# Mutating a nanobody against Escherichia coli KefG

The target was KefG, the glutathione-regulated potassium-efflux system ancillary protein of Escherichia coli: MMSQPAKVLLLYAHPESQDSVANRVLLKPATQLSNVTVHDLYAHYPDFFIDIPREQALLREHEVIVFQHPLYTYSCPALLKEWLDRVLSRGFASGPGGNQLAGKYWRSVITTGEPESAYRYDALNRYPMSDVLRPFELAAGMCRMHWLSPIIIYWARRQSAQELASHARAYGDWLANPLSPGGR

Starting nanobody (numbered sequentially, not by an antibody scheme): DVQLVESGGGLVQPGGSLRLSCAASGFNVDTYIMGWFRQAPGKEREFIGAIFWSLGLTYYADSEQGRFTISRDNSKNTLYLQMNSLRPEDTAVYYCAKGTKNTLATLKKGSDLYWGQGTLVTVSS

The two are predicted to dock like this:
């Protein structure tokens, strides 16, 4: 008897997807994996009218939830915020009876327009990336999900093709069996 | 209703080129994986390649030799297969297909798909 790899729901949120070389390079291996469902939020909801029951059904069907997006205004694209506010509701993700996500895994996969050095207390953005991402970590905790260390592609536009390919390979290797003991 | 209408098939000489079209209607193409298949006389249907529509990401069967290119036109909801350096063994009915579960693995299996009617390509001198 062979165990199946954990099912991954990859929520991709980019309003101008065709302009993001780094995110598209990362998505290539993900689209080839049978355990990974790539869910392009802006393709599904260009008008921001989210089908909440459908999104909640998708969440129930997967063990690992990946949030892949650029860092916009120290956070995420607007549609992902709308999705979080509407889909992670009381009675589903939190509150009485809201245990539907408990024990699942949250991993953020984020591209930035600035180097890692810009995220220090004495630098332009004044705080390390872990502080910037704290609201997402808190959201994962609210849902009683396990917070996995984020994958951050800093200064994505300055990455070489070789550097991006290396990131994509590591990402694809993790996605293929995300809950293996060596998952990092 | 889901409709997939292939066109552009015909007779072409070896070494020639042909572009097939698949006009899609009745569903939102942006949320699906679409693919090309072919079936030569007396053989099983063969996967050629696929495109994840909204992302523009393409995948080709391992047996594909770099002669075929998949593309799409969002304004026309049309999938294309550009075939170059055609050979007699490329003679087949070519089908476009729409996935139902939006994973590459399920599309490649060729089951539970919506199919077009096909377009015949004959490569012969």
């Amino acid at each position: 008897m062979m165990s199946q790899p954990a099912k991954v729901l990859l929520l991709y949120a980019h309003p101008e997807s065709q302009d993001s070389v780094a995110n598209r390079v990362l998505l290539k291996p993900a689209t080839q994996l049978s355990n990974v469902t790539v869910h392009d939020l802006y393709a599904h909801y260009p008008d921001f009218f989210i089908d909440i029951p459908r999104e909640q059904a998708l969440l129930r069907e997967h063990e690992v939830i990946v949030f892949q997006h650029p860092l916009y205004t120290y956070s995420c694209p607007a549609l992902l915020k709308e999705w979080l506010d509407r889909v992670l509701s009381r009675g589903f993700a939190s509150g009485p009876g809201g245990n539907q996500l408990a024990g699942k895994y949250w991993r953020s996969v984020i591209t930035t327009g600035e180097p890692e050095s810009a995220y220090r207390y004495d630098a332009l953005n004044r705080y390390p990336m872990s502080d910037v991402l704290r609201p997402f970590e808190l959201a994962a905790g609210m849902c009683r999900m396990h917070w996995l260390s984020p994958i951050i592609i800093y200064w994505a536009r300055r990455q070489s093709a070789q550097e991006l390919a290396s990131h994509a390979r590591a990402y694809g290797d993790w996605l293929a069996n995300p809950l293996s003991p060596g998952g990092r | 209703d889901v409709q997939l209408v292939e066109s552009g098939g015909g007779l072409v000489q070896p070494g020639g080129s042909l572009r097939l079209s698949c006009a899609a209607s009745g569903f939102n193409v942006d949320t699906y994986i679409m693919g090309w298949f072919r079936q030569a006389p007396g053989k099983e249907r063969e996967f050629i390649g696929a495109i994840f529509w909204s992302l523009g990401l393409t995948y080709y069967a391992d047996s594909e030799q770099g002669r075929f290119t998949i593309s799409r036109d969002n304004s026309k909801n049309t999938l294309y297969l550009q075939m170059n350096s055609l050979r007699p063994e490329d003679t087949a009915v070519y089908y476009c297909a729409k996935g139902t579960k939006n994973t590459l693995a399920t599309l490649k299996k060729g089951s539970d798909l919506y199919w077009g009617q096909g377009t015949l390509v004959t490569v012969s001198s």

All structures and outcomes here were predicted by a model rather than measured, and real binding may differ.

1. The first variant combined F to W at position 52, L to E at position 55 and L to M at position 104. In the starting binder, F52 lay against target T31 and V38, and L104 against target Q32. Binder L55 touched target Y12 and L27, and its backbone hydrogen-bonded to target R24. Computed binding fell sharply, and the starting design was kept. The model could not place the variant reliably. A charge at the hydrophobic position 55 was a plausible cause, but any of the three mutations could have contributed.

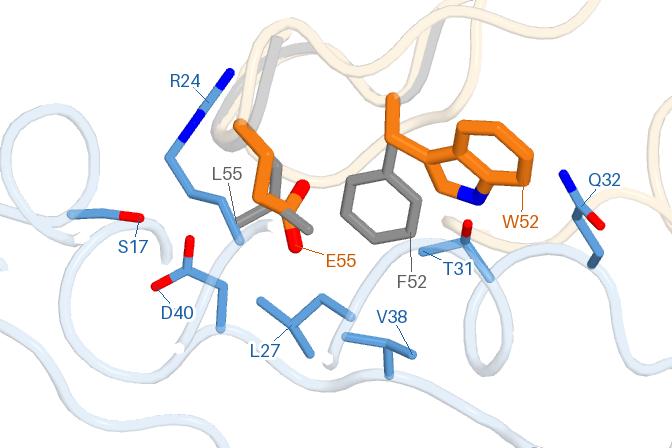
L to E at 55 and F to W at 52, overlaid on the earlier pose near target R24, L27, T31 and V38, with old side chains gray, new ones orange and target residues blue. These views use one predicted model apiece and draw its polar contacts as dashes; only those that persist from model to model count as bonds in the text.

2. Binder L57, in CDR2, rested on target L27 and K28. Mutating L to F at position 57 was expected to help greatly, and this became the best design so far. F57 kept both contacts and also reached target R24 and T31, while binder Y59 gained a hydrogen bond to target T31. The broad ring probably covered this face of the target helix more fully than leucine could.

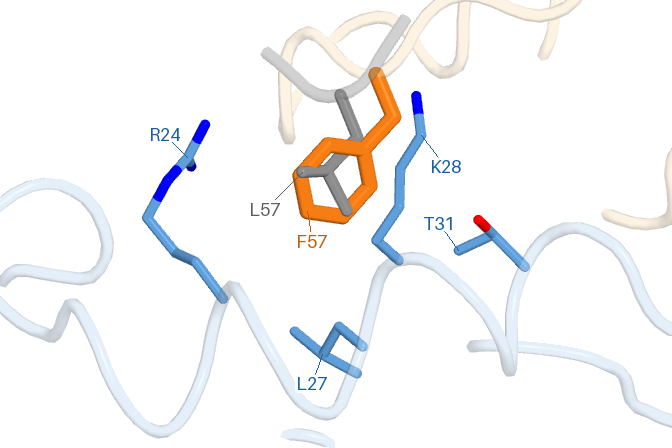
L to F at position 57, with target R24, L27, K28 and T31.

3. This variant carried N to T at position 28, T to R at position 31 and F to L at position 57. Binder N28 had grazed target A43, binder T31 had touched target H44, and F57 had spanned target R24, L27, K28 and T31. Computed binding went far down, and the mutations were dropped. R31 still touched target H44 and bonded to its backbone, but T28 had no stable contact, L57 reached only target L27, and binder F52 lost target V38. Removing the ring likely explained much of the decline.

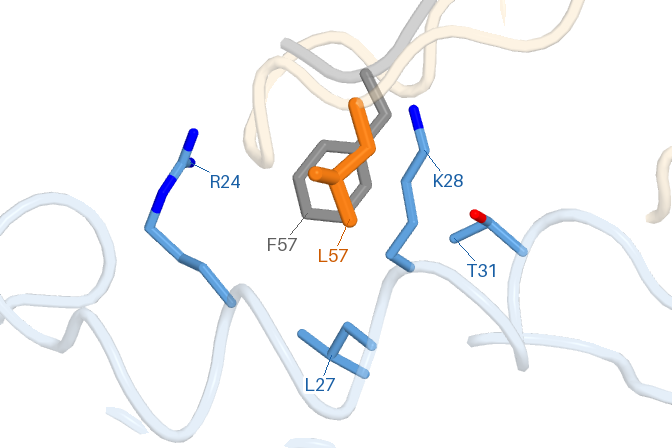
F to L at position 57, beside target R24, L27, K28 and T31.

4. N to S at position 28 was paired with L to T at position 55. The asparagine had only brushed target A43, whereas the leucine had contacted target Y12, L27 and R24. The pair was expected to hurt badly and was not kept. No dependable binding arrangement emerged. Position 55, with its larger part in the interface, was the likelier culprit.

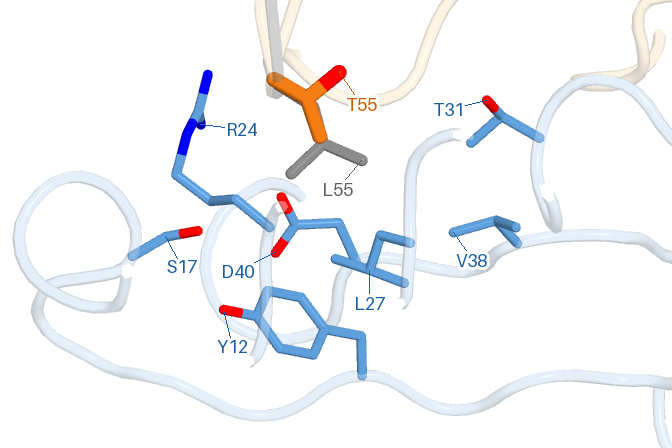
L to T at position 55, overlaid on the earlier pose near target Y12, R24 and L27.

5. Binder Y59 hydrogen-bonded to target T31 and leaned on target Q32. With Y to S at position 59, computed binding went down, so tyrosine stayed. The serine bonded to target Q32 instead, and binder F52 lost its contact with target V38. A small hydroxyl side chain apparently could not replace a ring that supplied both reach and packing.

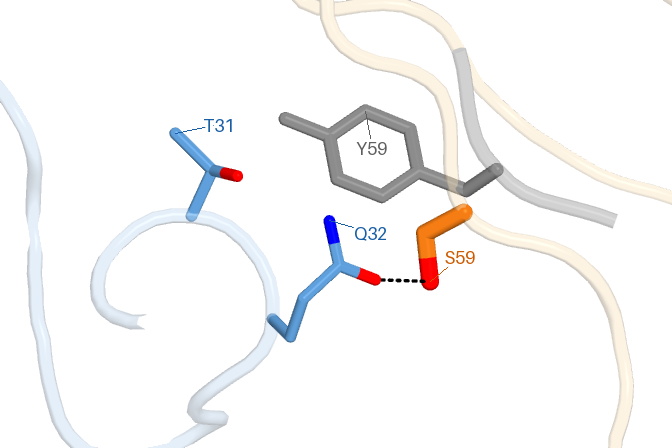
Y to S at position 59, with target T31 and Q32.

6. T to L at position 31 changed the CDR1 residue that sat against target H44. The mutation was expected to hurt and was set aside. Leucine touched the same histidine, so the contacts did not explain the loss, although the site may prefer a side chain with a polar group.

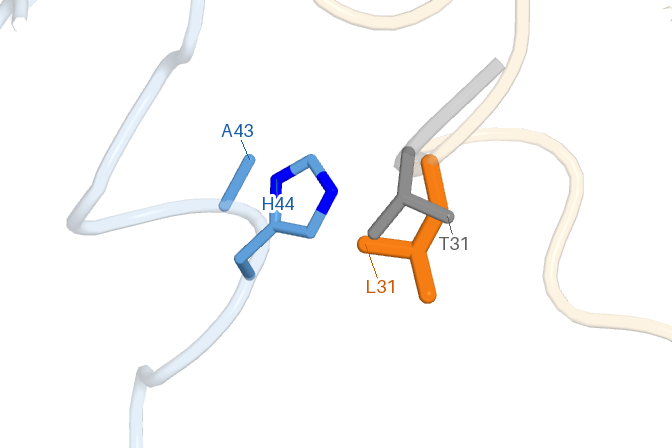
T to L at binder position 31, with target A43 and H44.

7. Three mutations came together: D to K at position 30, G to D at position 56 and L to V at position 104. Binder D30 had skimmed target A43, G56 had no stable partner, and L104 lightly touched target T31 and Q32. Computed binding went up, and all three joined F57 in the best design so far. V104 formed a backbone-to-backbone hydrogen bond with target T31, and binder Y59 gained contact with target K28. K30 only grazed target A43, as D56 did target Q18 and R24. The shorter valine may have let CDR3 approach more closely, but its contribution was never isolated.

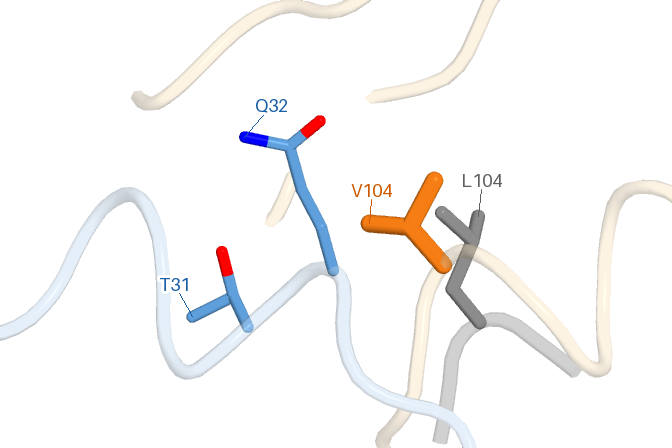
L to V at position 104, with target T31 and Q32.

8. F to Q at position 52 came with S to R at position 54. The phenylalanine had covered target T31 and V38, and the serine had hydrogen-bonded to target D40. A steep drop in computed binding ruled the variant out. R54 made a salt bridge with target D40, bonded to the backbone of target H14 and touched target Y42 and A43. However, Q52 held no lasting contact, and binder L55 lost target Y12. The new contacts, here and elsewhere, probably could not make up for the lost hydrophobic packing.

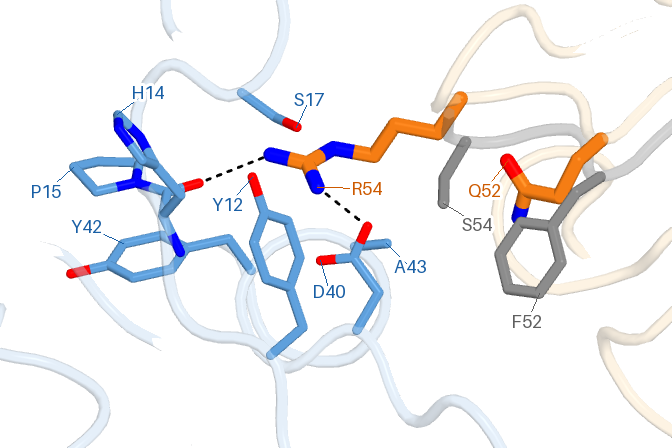
S to R at 54 and F to Q at 52, with target Y12, H14, D40, Y42 and A43.

9. L to S at position 55 replaced the side chain lying against target Y12 and L27. It was expected to hurt severely, and leucine was retained. The model found no convincing placement for the binder. Because serine could in principle still make the backbone bond to target R24, the result suggested that leucine's nonpolar bulk was what mattered.

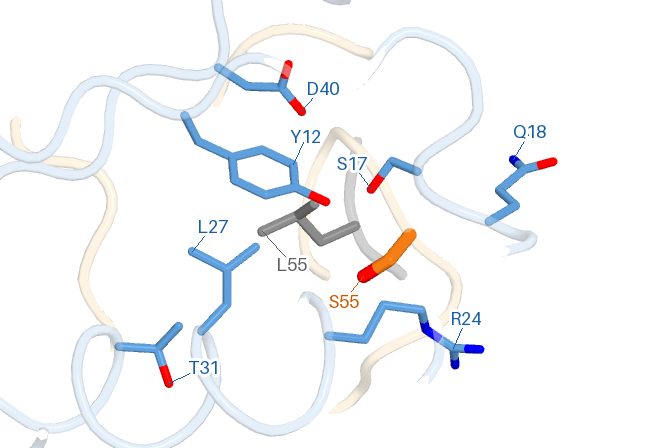
L to S at position 55, overlaid on the earlier pose near target Y12, R24 and L27.

10. S to Y at position 54 was combined with A to V at position 105. Binder S54 had bonded to target D40, and A105 had rested on target S34. Computed binding plunged, and neither mutation was kept. The predicted complex was too uncertain to read contacts from. Both mutations enlarged small interface residues, so crowding at either site was possible.

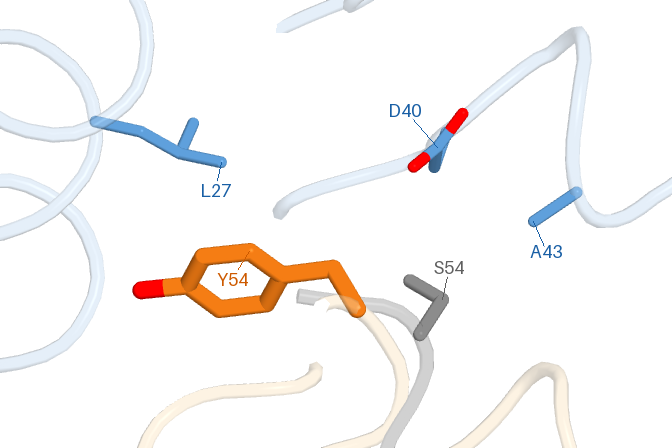
S to Y at position 54, overlaid on the earlier pose near target L27, D40 and A43.

11. S to T at position 54 added a methyl group to the partner of target D40. This was expected to hurt, and serine stayed. T54 kept the hydrogen bond and touched target Y12, and new contacts appeared in CDR1 and CDR3. Yet binder L55 lost target Y12, and F57 lost target R24 and L27. The added branch seemed to displace its neighbours in the loop.

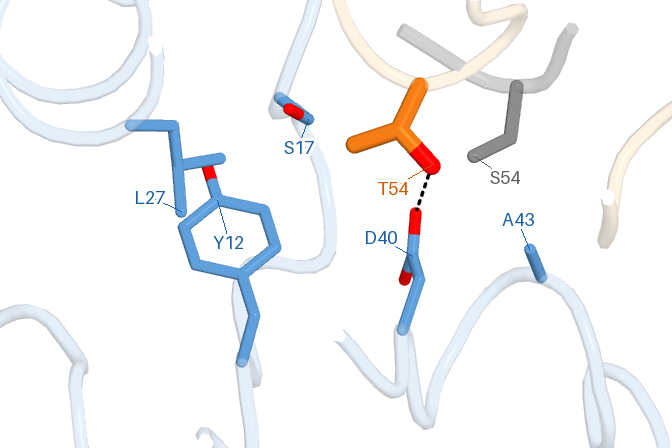
S to T at position 54, with target Y12, L27 and D40.

12. In CDR3, binder N102 hydrogen-bonded to the backbone of target V38. N to L at position 102 left computed binding essentially unchanged and was not adopted. Leucine lay against target T37 and H39 instead, apparently trading a hydrogen bond for packing of similar worth.

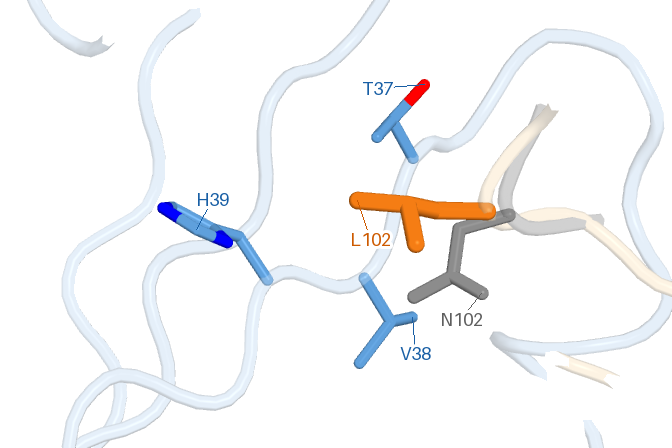
N to L at position 102, with target T37, V38 and H39.

13. T to H at position 31 was tried with L to F at position 107. Binder T31 had touched target H44, while L107 had no consistent target contact. The pair was expected to help, and both entered the best design so far. H31 stayed against target H44 and added a hydrogen bond to the backbone of target A43, whereas F107 still lacked a stable partner. Histidine was thus the likelier contributor, though an indirect effect of F107 could not be excluded.

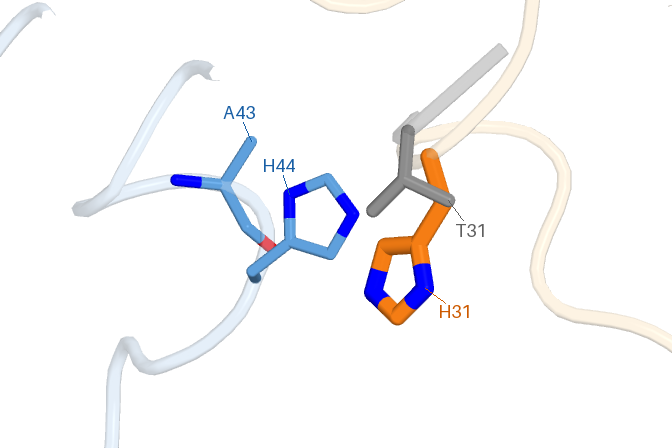
T to H at binder position 31, with target A43 and H44.

14. S to N at position 54 put an amide in place of the hydroxyl that bonded to target D40. Computed binding dropped a long way, and the mutation was discarded. N54 still bonded to D40 and also touched target A43. Binder T58 lost its backbone bond to target K28, although Y59 gained a bond to that residue's backbone and F57 reached target T31. As with threonine, a larger side chain probably shifted the CDR2 loop.

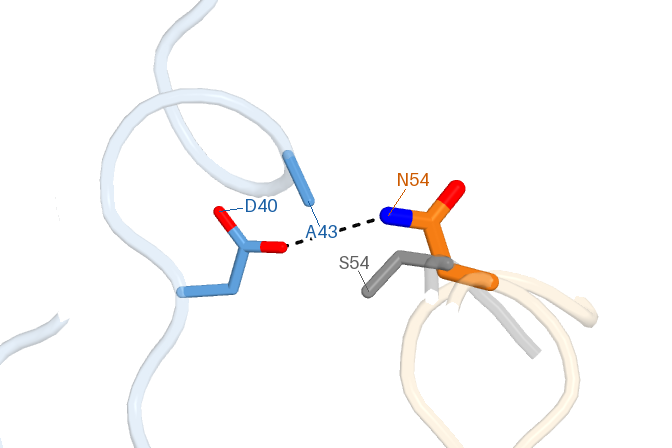
S to N at position 54, with target D40 and A43.

15. L to T at position 55 was now tested alone, at the residue touching target Y12, L27 and R24. It was expected to hurt greatly, so leucine remained. The model again failed to settle on a bound arrangement. Like serine, threonine was probably too short and polar to fill the space between target Y12 and L27.

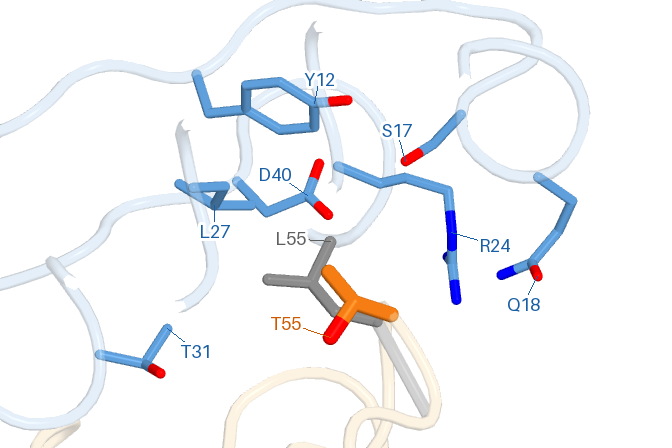
L to T at position 55, overlaid on the earlier pose beside target Y12, R24 and L27.

16. F to L at position 57 exchanged the ring that lay across target R24, L27 and K28. Computed binding went down steeply, and phenylalanine was kept. No trustworthy complex was predicted, which suggested that the mutations adopted since had not made the ring dispensable.

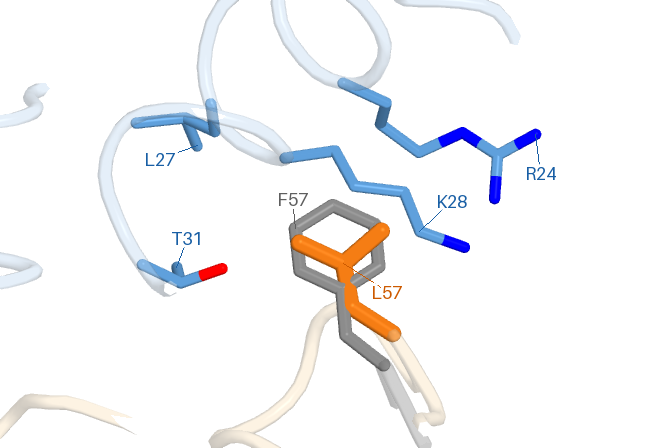
F to L at position 57, with target R24, L27, K28 and T31.

The best design overall was variant 13, with computed binding far above that of the start. It carried D to K at 30, T to H at 31, G to D at 56, L to F at 57, L to V at 104 and L to F at 107.

Final sequence: DVQLVESGGGLVQPGGSLRLSCAASGFNVKHYIMGWFRQAPGKEREFIGAIFWSLDFTYYADSEQGRFTISRDNSKNTLYLQMNSLRPEDTAVYYCAKGTKNTVATFKKGSDLYWGQGTLVTVSS

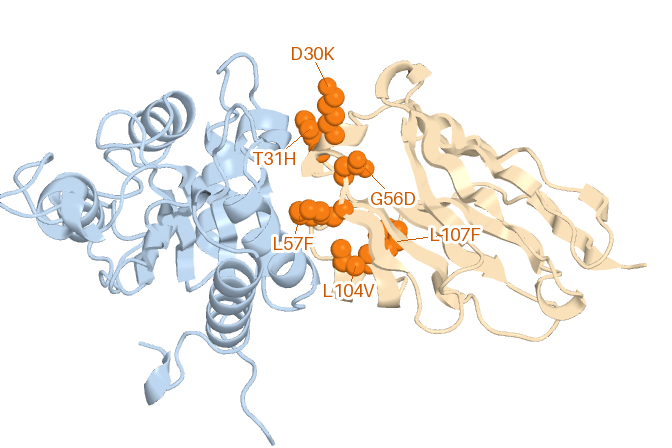
The whole final complex, with the target pale blue, the binder pale orange and side chains that differ from the start shown as orange spheres.

Against KefG, the predictions favored an interface carried by CDR2. It needed phenylalanine at 57 across the target helix bearing R24, L27 and K28, leucine at 55 against target Y12 and L27, and a small serine at 54 bonding to target D40. Tyrosine was preferred over serine at 59. Binder F52 covered target T31 and V38, though it was never tested alone.

Around this core, the predictions favored designs with backbone hydrogen bonds to the target, from binder H31 to target A43 and from binder V104 to target T31, although both residues arrived with other mutations. Position 102 accepted either asparagine or leucine. The changes they disfavored were polar residues at 55, smaller side chains in place of the rings at 57 and 59, and residues larger than serine at 54, even when those added contacts.